The target is an OmpR/PhoB-type domain-containing protein from an unclassified Streptomyces.

Target sequence: MTRIPLTPTHWHLVEVLVRNSGRLVSRQQLLEEVWGPSRTTPGHYLRVCMAQLRRKLETDPARPRHFVTAPGKGYRFDP

Starting nanobody, numbered sequentially along its chain: QVQLVESGGGLVQAGDSLRLSCAASGLTISDSFMGWFRQAPGREREFVASIRISDYTTYGTDSVKGRFAISRDNAKNTMYLQMNSLKPEDTAVYYCAAVSLSRGLPLELYWGQGTQVTVSS

The predicted pose of the binder on its target:
Amino acid sequence: MTRIPLTPTHWHLVEVLVRNSGRLVSRQQLLEEVWGPSRTTPGHYLRVCMAQLRRKLETDPARPRHFVTAPGKGYRFDP
Amino acid sequence: QVQLVESGGGLVQAGDSLRLSCAASGLTISDSFMGWFRQAPGREREFVASIRISDYTTYGTDSVKGRFAISRDNAKNTMYLQMNSLKPEDTAVYYCAAVSLSRGLPLELYWGQGTQVTVSS
């Protein structure tokens, strides 16, 4: 088997979401944990990275089963 | 067939140390998210520690940080949790968990059966 290549940022996002599996992780918490607490990181960075994770890890990225969006709130990993 | 098997739990006194092991088969731990969770009676399962491919480690609470140390041996496909200065509040069933990030395995959260750790005062 070969490892699916993930960037350090993608790995960090997976770690945060999986350790909180089944629970909503807010956009702010994800931005702070991955890009730093004092940064004005544009929200589109998170959105782009989540789309990239889905393309790499989901069977159907348009209908994700594991990396789920909670609209207006954040994201969740569903096992 | 993915299997995670925890071992090393037991009954100990406050202040003692234990080392837990999680032996994996059917997946490669260096290609996976690997972590430890615990569940005490009547409480929700909580995150204890995780380790990444680069050996970056994360701990769930300040009370665990500094007392527990997560590590792994990729050659043995085994993850460890060294638990020092154990306290009665550490009493729980400890679970290893994995998400395979390998081609050829489904993206699922795998759990071991758990190993009991009991710390008496």
């Amino acid at each position: 088997m070969t490892r699916i290549p993930l960037t350090p940022t993608h790995w960090h996002l997976v770690e945060v979401l999986v350790r909180n599996s089944g629970r909503l992780v807010s956009r702010q918490q994800l931005l702070e944990e991955v890009w730093g607490p004092s940064r004005t990181t544009p929200g589109h960075y998170l959105r782009v990275c989540m789309a990239q994770l889905r393309r790499k890890l989901e069977t159907d990225p348009a209908r994700p089963r594991h990396f789920v969006t909670a609209p207006g709130k954040g994201y969740r990993f569903d096992p | 067939q993915v299997q995670l098997v925890e071992s090393g739990g037991g009954l100990v006194q406050a202040g003692d140390s234990l080392r837990l092991s999680c032996a994996a088969s059917g997946l490669t731990i260096s290609d996976s998210f690997m972590g430890w969770f615990r569940q005490a009676p009547g409480r929700e399962r909580e995150f204890v520690a995780s380790i990444r491919i680069s050996d970056y480690t994360t701990y769930g609470t300040d009370s665990v940080k500094g007392r527990f140390a997560i590590s792994r041996d990729n050659a043995k496909n085994t993850m460890y949790l060294q638990m020092n200065s154990l306290k009665p509040e550490d009493t729980a069933v400890y679970y290893c968990a994995a998400v395979s990030l390998s081609r050829g395995l489904p993206l699922e959260l795998y759990w071991g059966q758990g190993t009991q750790v009991t710390v008496s005062s």

Every structure and every effect on binding described here comes from computation, not measurement.

## Variant 1

What does p.Gly35Leu do in the nanobody's CDR1?

Result: Computed binding goes up. Glycine has no steady contact, whereas leucine lies against target Val18 and Arg19, probably filling empty space beside their helix. Several other contacts shift too, and this variant becomes the working design.

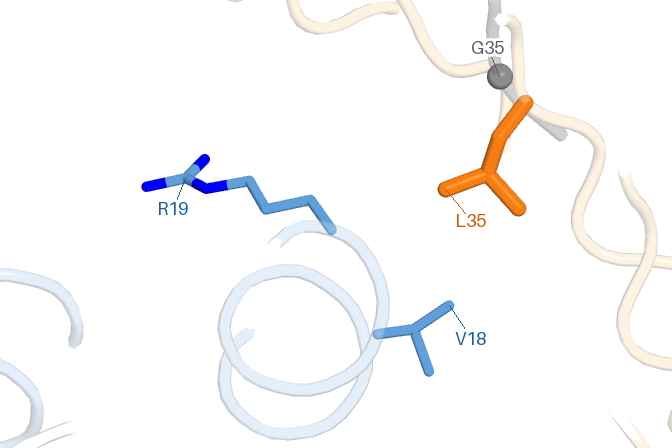
The p.Gly35Leu swap beside target Val18 and Arg19, with the old residue gray, the new orange and the target's residues blue. Only one of the repeated predictions is pictured each time, with dashes for its possible hydrogen bonds; the discussion ignores those that don't recur across predictions.

## Variant 2

How does p.Arg52Leu fare in CDR2?

Result: The variant is predicted to bind far more weakly and is dropped. Leucine still touches target Trp11 and Glu15 but cannot form arginine's salt bridge to Glu15. A long, positive side chain seems better suited to this acidic neighbor.

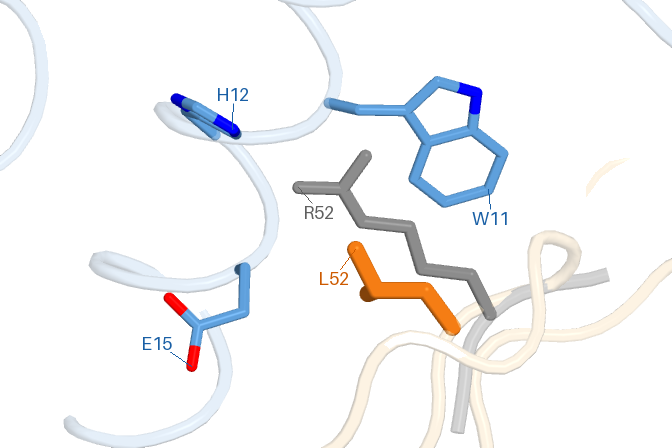
The p.Arg52Leu swap with target Trp11, His12 and Glu15.

## Variant 3

What happens with p.Arg52Phe + p.Leu107His, in CDR2 and CDR3?

Result: Computed binding falls sharply, and neither swap is kept. In the working design, Arg52 pairs with target Glu15, while Leu107 rests on target Leu57, His66 and Phe67. The variant cannot be placed reliably, so its contacts are unknown and neither swap can be singled out.

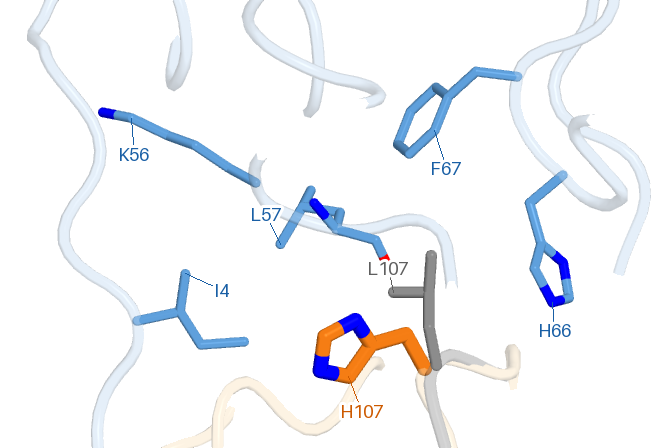
The p.Leu107His swap, overlaid on the earlier pose, near target Leu57, His66 and Phe67.

## Variant 4

Which way does p.Phe33Ile + p.Leu101Phe, in CDR1 and CDR3, move the prediction?

Result: This is expected to be a stronger binder, and both swaps join the working design. Binder Phe101 keeps the backbone hydrogen bond to target Ile4 and the contacts with Trp11 and Leu57, while also reaching Leu6 and Val14. Binder Ile33 stays against target Trp11, Val14 and Glu15 but lets go of Val18.

Fuller coverage of the hydrophobic patch may explain the gain, though the swaps cannot be credited separately. Binder Arg52 loses its salt bridge yet remains against target Glu15, which now accepts a hydrogen bond from binder Ser50.

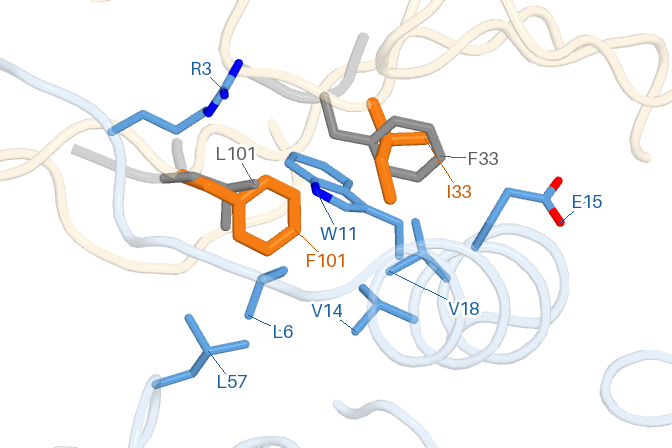
The p.Phe33Ile + p.Leu101Phe swaps among target Leu6, Trp11, Val14, Glu15, Val18 and Leu57.

## Variant 5

Does moving a side-chain branch with p.Ile53Leu matter in CDR2?

Result: The nanobody is predicted to bind more tightly, so Leu53 is carried forward. Isoleucine touches target Arg3 and Trp11, and leucine only Trp11. The contacts do not explain the gain.

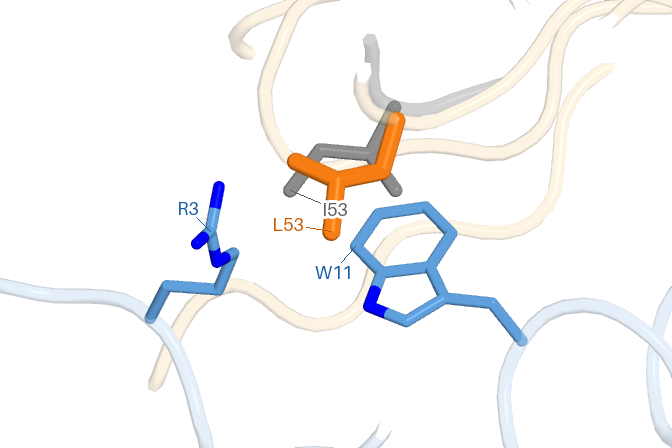
The p.Ile53Leu swap beside target Arg3 and Trp11.

## Variant 6

What comes of adding a hydroxyl group in CDR3 with p.Phe101Tyr?

Result: Computed binding goes down steeply, and Phe101 stays. Tyrosine retains the backbone bond to target Ile4 and the Trp11 contact, but trades Leu6, Val14 and Leu57 for Arg3. The hydroxyl is probably hard to accommodate among those nonpolar side chains.

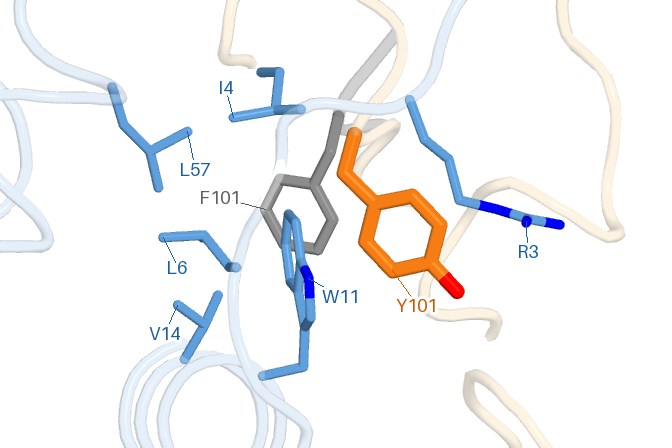
The p.Phe101Tyr swap with target Arg3, Ile4, Leu6, Trp11, Val14 and Leu57.

## Variant 7

How does the combination p.Leu35Glu + p.Phe101Tyr behave?

Result: It is expected to be a much weaker binder and is set aside. No trustworthy structure of the complex emerges, so any explanation is tentative. Glutamate puts a charge where leucine meets target Val18 and Arg19, but tyrosine alone is already costly, leaving glutamate's share unknown.

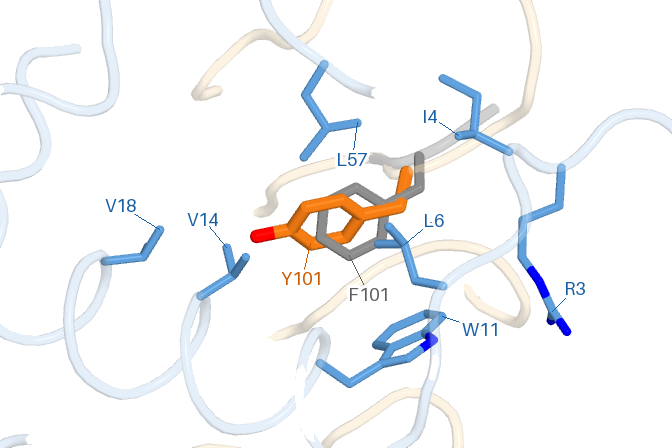
The p.Phe101Tyr swap, overlaid on the earlier pose, near target Leu6, Trp11, Val14, Val18 and Leu57.

## Variant 8

What follows from p.Arg52Leu + p.Arg103Trp, in CDR2 and CDR3?

Result: Computed binding drops a long way, so both arginines remain. Binder Trp103 preserves the backbone bond to target Thr2 and the packing against Thr2 and Ile4. Binder Leu52 keeps target Trp11 and Glu15 but loses His12. Variant 2 makes Leu52 the likelier cause, although this time there is no salt bridge to lose.

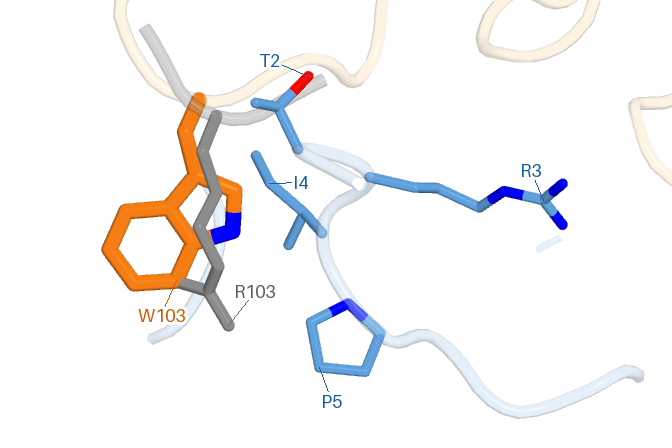
The p.Arg103Trp swap along target Thr2, Arg3, Ile4 and Pro5.

## Variant 9

What does exchanging a charge for a ring, p.Asp31Tyr, do in CDR1?

Result: Predicted binding is about the same, and the working design keeps Asp31. Tyrosine gives up the salt bridge to target Arg3 but lies against both Arg3 and Thr2. The extra packing may offset the lost charge pair.

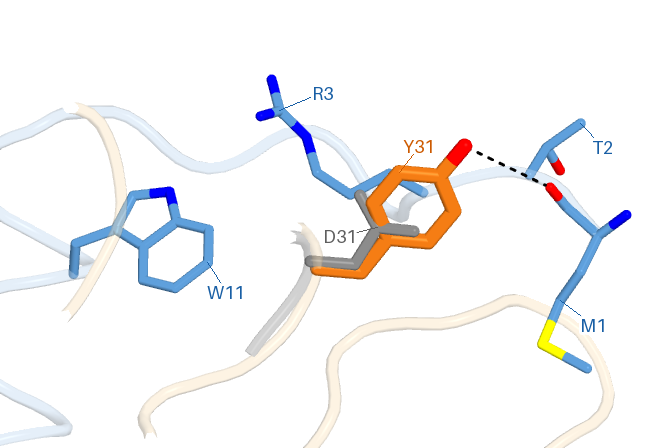
The p.Asp31Tyr swap near target Met1, Thr2, Arg3 and Trp11.

## Variant 10

How does an amide side chain, p.Phe101Gln, perform in CDR3?

Result: The variant is predicted to bind much more weakly and is discarded. Glutamine hydrogen-bonds to the backbone of target Ile4 and touches Arg3 and Trp11, but loses Leu6, Val14 and Leu57. As with tyrosine, a polar tip appears poorly matched to that patch.

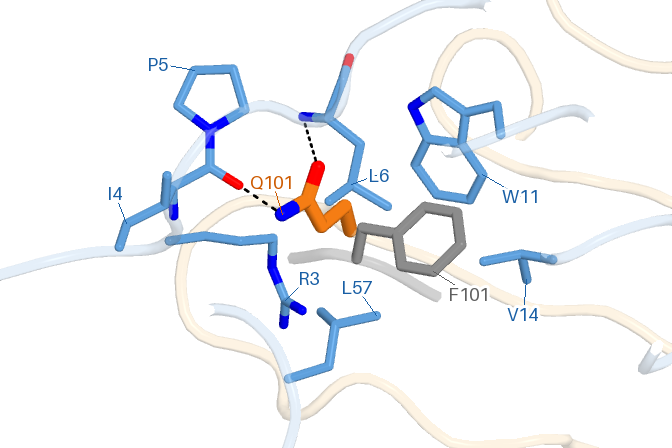
The p.Phe101Gln swap with target Arg3, Ile4, Leu6, Trp11, Val14 and Leu57.

## Variant 11

What if two residues shrink together, as in p.Leu35Val + p.Phe101Gly?

Result: Computed binding goes far down, and the working design stands. Binder Val35 only grazes target Val18 and no longer reaches Arg19. Binder Gly101 holds the backbone bond to target Ile4 but loses all of the ring's packing. Both losses could contribute, and their shares cannot be separated.

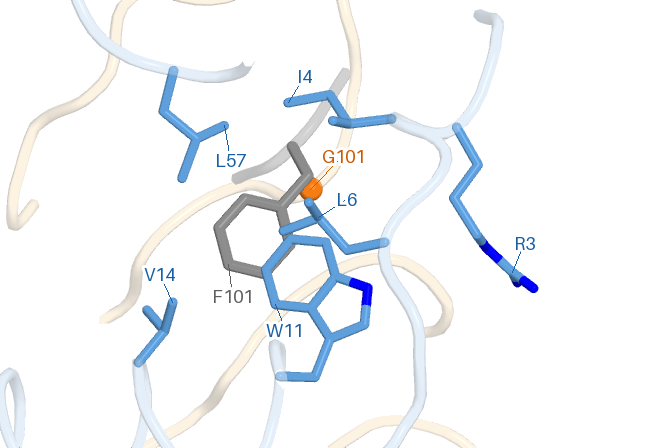
The p.Phe101Gly swap beside target Ile4, Leu6, Trp11, Val14 and Leu57.

## Variant 12

What is the effect of p.Asp31Gly in CDR1?

Result: A weaker binder is expected, so Asp31 stays. Glycine loses the salt bridge to target Arg3 and merely brushes Arg3 and Trp11. Unlike tyrosine, it offers no side-chain packing in return, which may explain their different outcomes.

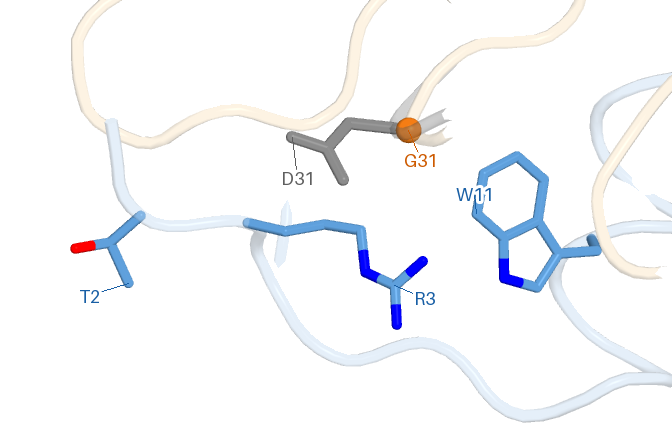
The p.Asp31Gly swap near target Thr2, Arg3 and Trp11.

## Variant 13

How does CDR3 respond to p.Leu107Ser?

Result: Computed binding goes down, and the swap is left behind. Leucine covers target His66, Phe67 and Phe77, with its backbone hydrogen-bonded to His66. Serine instead touches target Leu57 and bonds to its backbone. That new bond apparently does not make up for leaving the aromatic surface.

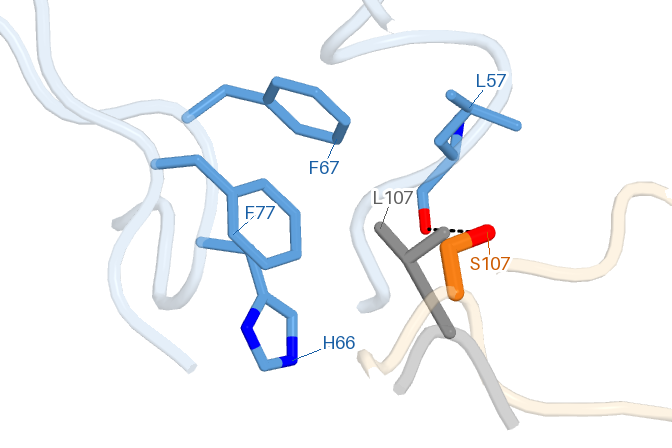
The p.Leu107Ser swap among target Leu57, His66, Phe67 and Phe77.

## Variant 14

What about p.Leu107Asn, which is closer to leucine in size?

Result: This variant is predicted to bind far more weakly, so Leu107 remains. Asparagine keeps the backbone bond to target His66, touches Leu57 and bonds to its backbone, yet loses the packing against His66, Phe67 and Phe77. Together with serine, it suggests that nonpolar contact matters more here than added hydrogen bonds.

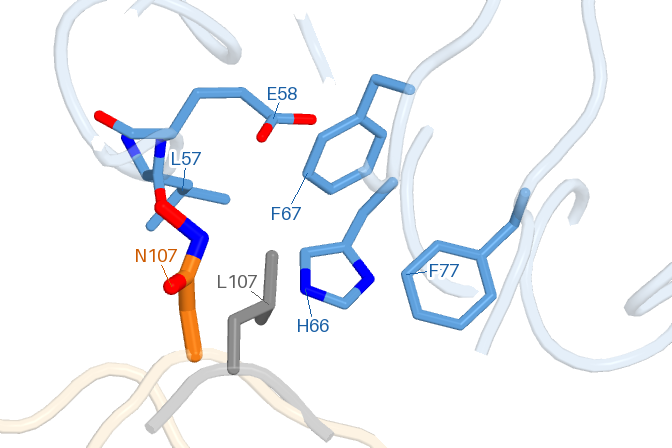
The p.Leu107Asn swap with target Leu57, Glu58, His66, Phe67 and Phe77.

## Variant 15

Where does p.Phe101Ser take the prediction?

Result: Computed binding falls heavily, and serine is not adopted. It touches only target Trp11, losing Leu6, Val14, Leu57 and the backbone bond to Ile4. It is probably both too short and too polar for this site.

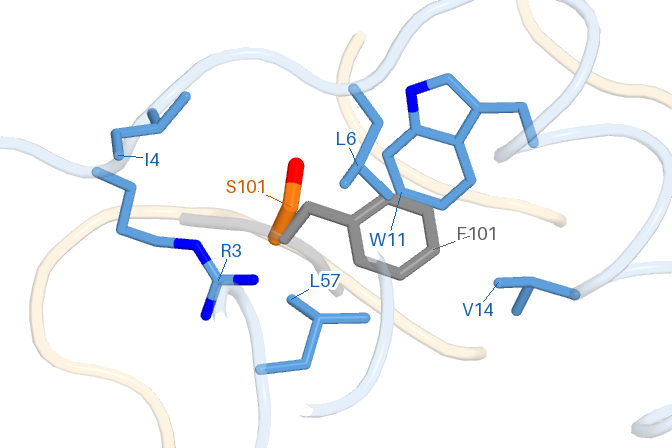
The p.Phe101Ser swap near target Ile4, Leu6, Trp11, Val14 and Leu57.

## Variant 16

What does p.Leu109Ile do toward the end of CDR3?

Result: Computed binding is essentially unchanged, and the working design retains Leu109. Leucine skims target Val18, Ser21, Phe77 and Pro79, while isoleucine sits more firmly on Val18, Phe77 and Pro79. The closer contact brings no clear predicted benefit.

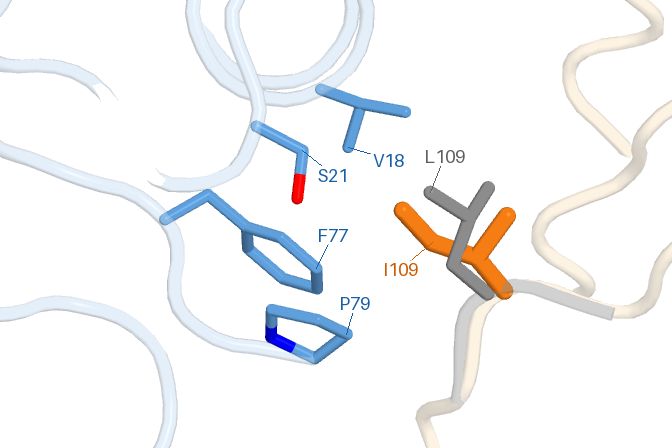
The p.Leu109Ile swap beside target Val18, Ser21, Phe77 and Pro79.

## Variant 17

How does p.Arg52His + p.Phe101Ile compare with the working design?

Result: It is expected to be a weaker binder, and neither swap is taken. Binder His52 touches target Trp11, His12 and Glu15, as arginine does. Binder Ile101 keeps the backbone bond and target Leu6, Trp11 and Leu57, adding packing against Ile4 but missing Val14. Isoleucine's shorter reach or histidine's mostly neutral ring could be responsible.

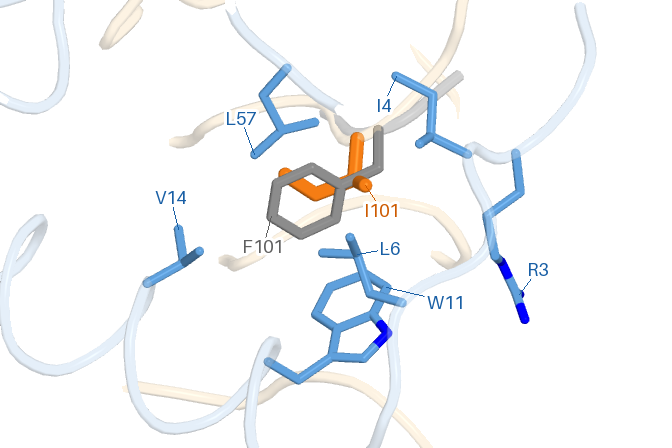
The p.Phe101Ile swap with target Ile4, Leu6, Trp11, Val14 and Leu57.

## What the predictions favor

The best design is variant 5, which carries p.Phe33Ile + p.Gly35Leu + p.Ile53Leu + p.Leu101Phe and is predicted to bind far more tightly than the starting nanobody.

Final sequence: QVQLVESGGGLVQAGDSLRLSCAASGLTISDSIMLWFRQAPGREREFVASIRLSDYTTYGTDSVKGRFAISRDNAKNTMYLQMNSLKPEDTAVYYCAAVSFSRGLPLELYWGQGTQVTVSS

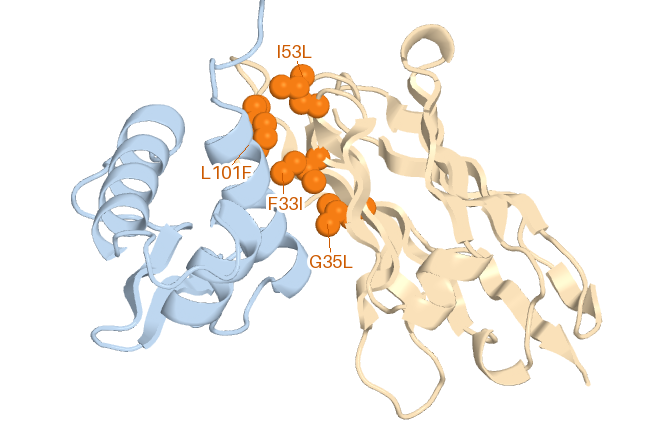
The whole final complex, with the target pale blue, the binder pale orange and side chains that differ from the start as orange spheres.

The predictions favor nonpolar side chains of sufficient reach at the main packing sites. Binder Phe101 covers target Leu6, Trp11, Val14 and Leu57; binder Leu107 covers target His66, Phe67 and Phe77; and binder Leu35 meets target Val18 and Arg19. Beside target Trp11, leucine is preferred to isoleucine at binder position 53, while binder Ile33 is supported only in combination with Phe101.

Around this core, they favor arginine at binder position 52, next to target Glu15, and a residue at position 31 that engages target Arg3, whether aspartate by charge or tyrosine by packing. The best design also has backbone hydrogen bonds from binder positions 101 and 103 to target Ile4 and Thr2. Its framework Phe37 and Phe47 meet target Arg19, and its Glu44 pairs with target Arg23, though no swap tests these.

The predictions argue against polar or small residues at binder position 101, even tyrosine, and against polar residues at 107, leucine at 52, and glycine at 31 or 35.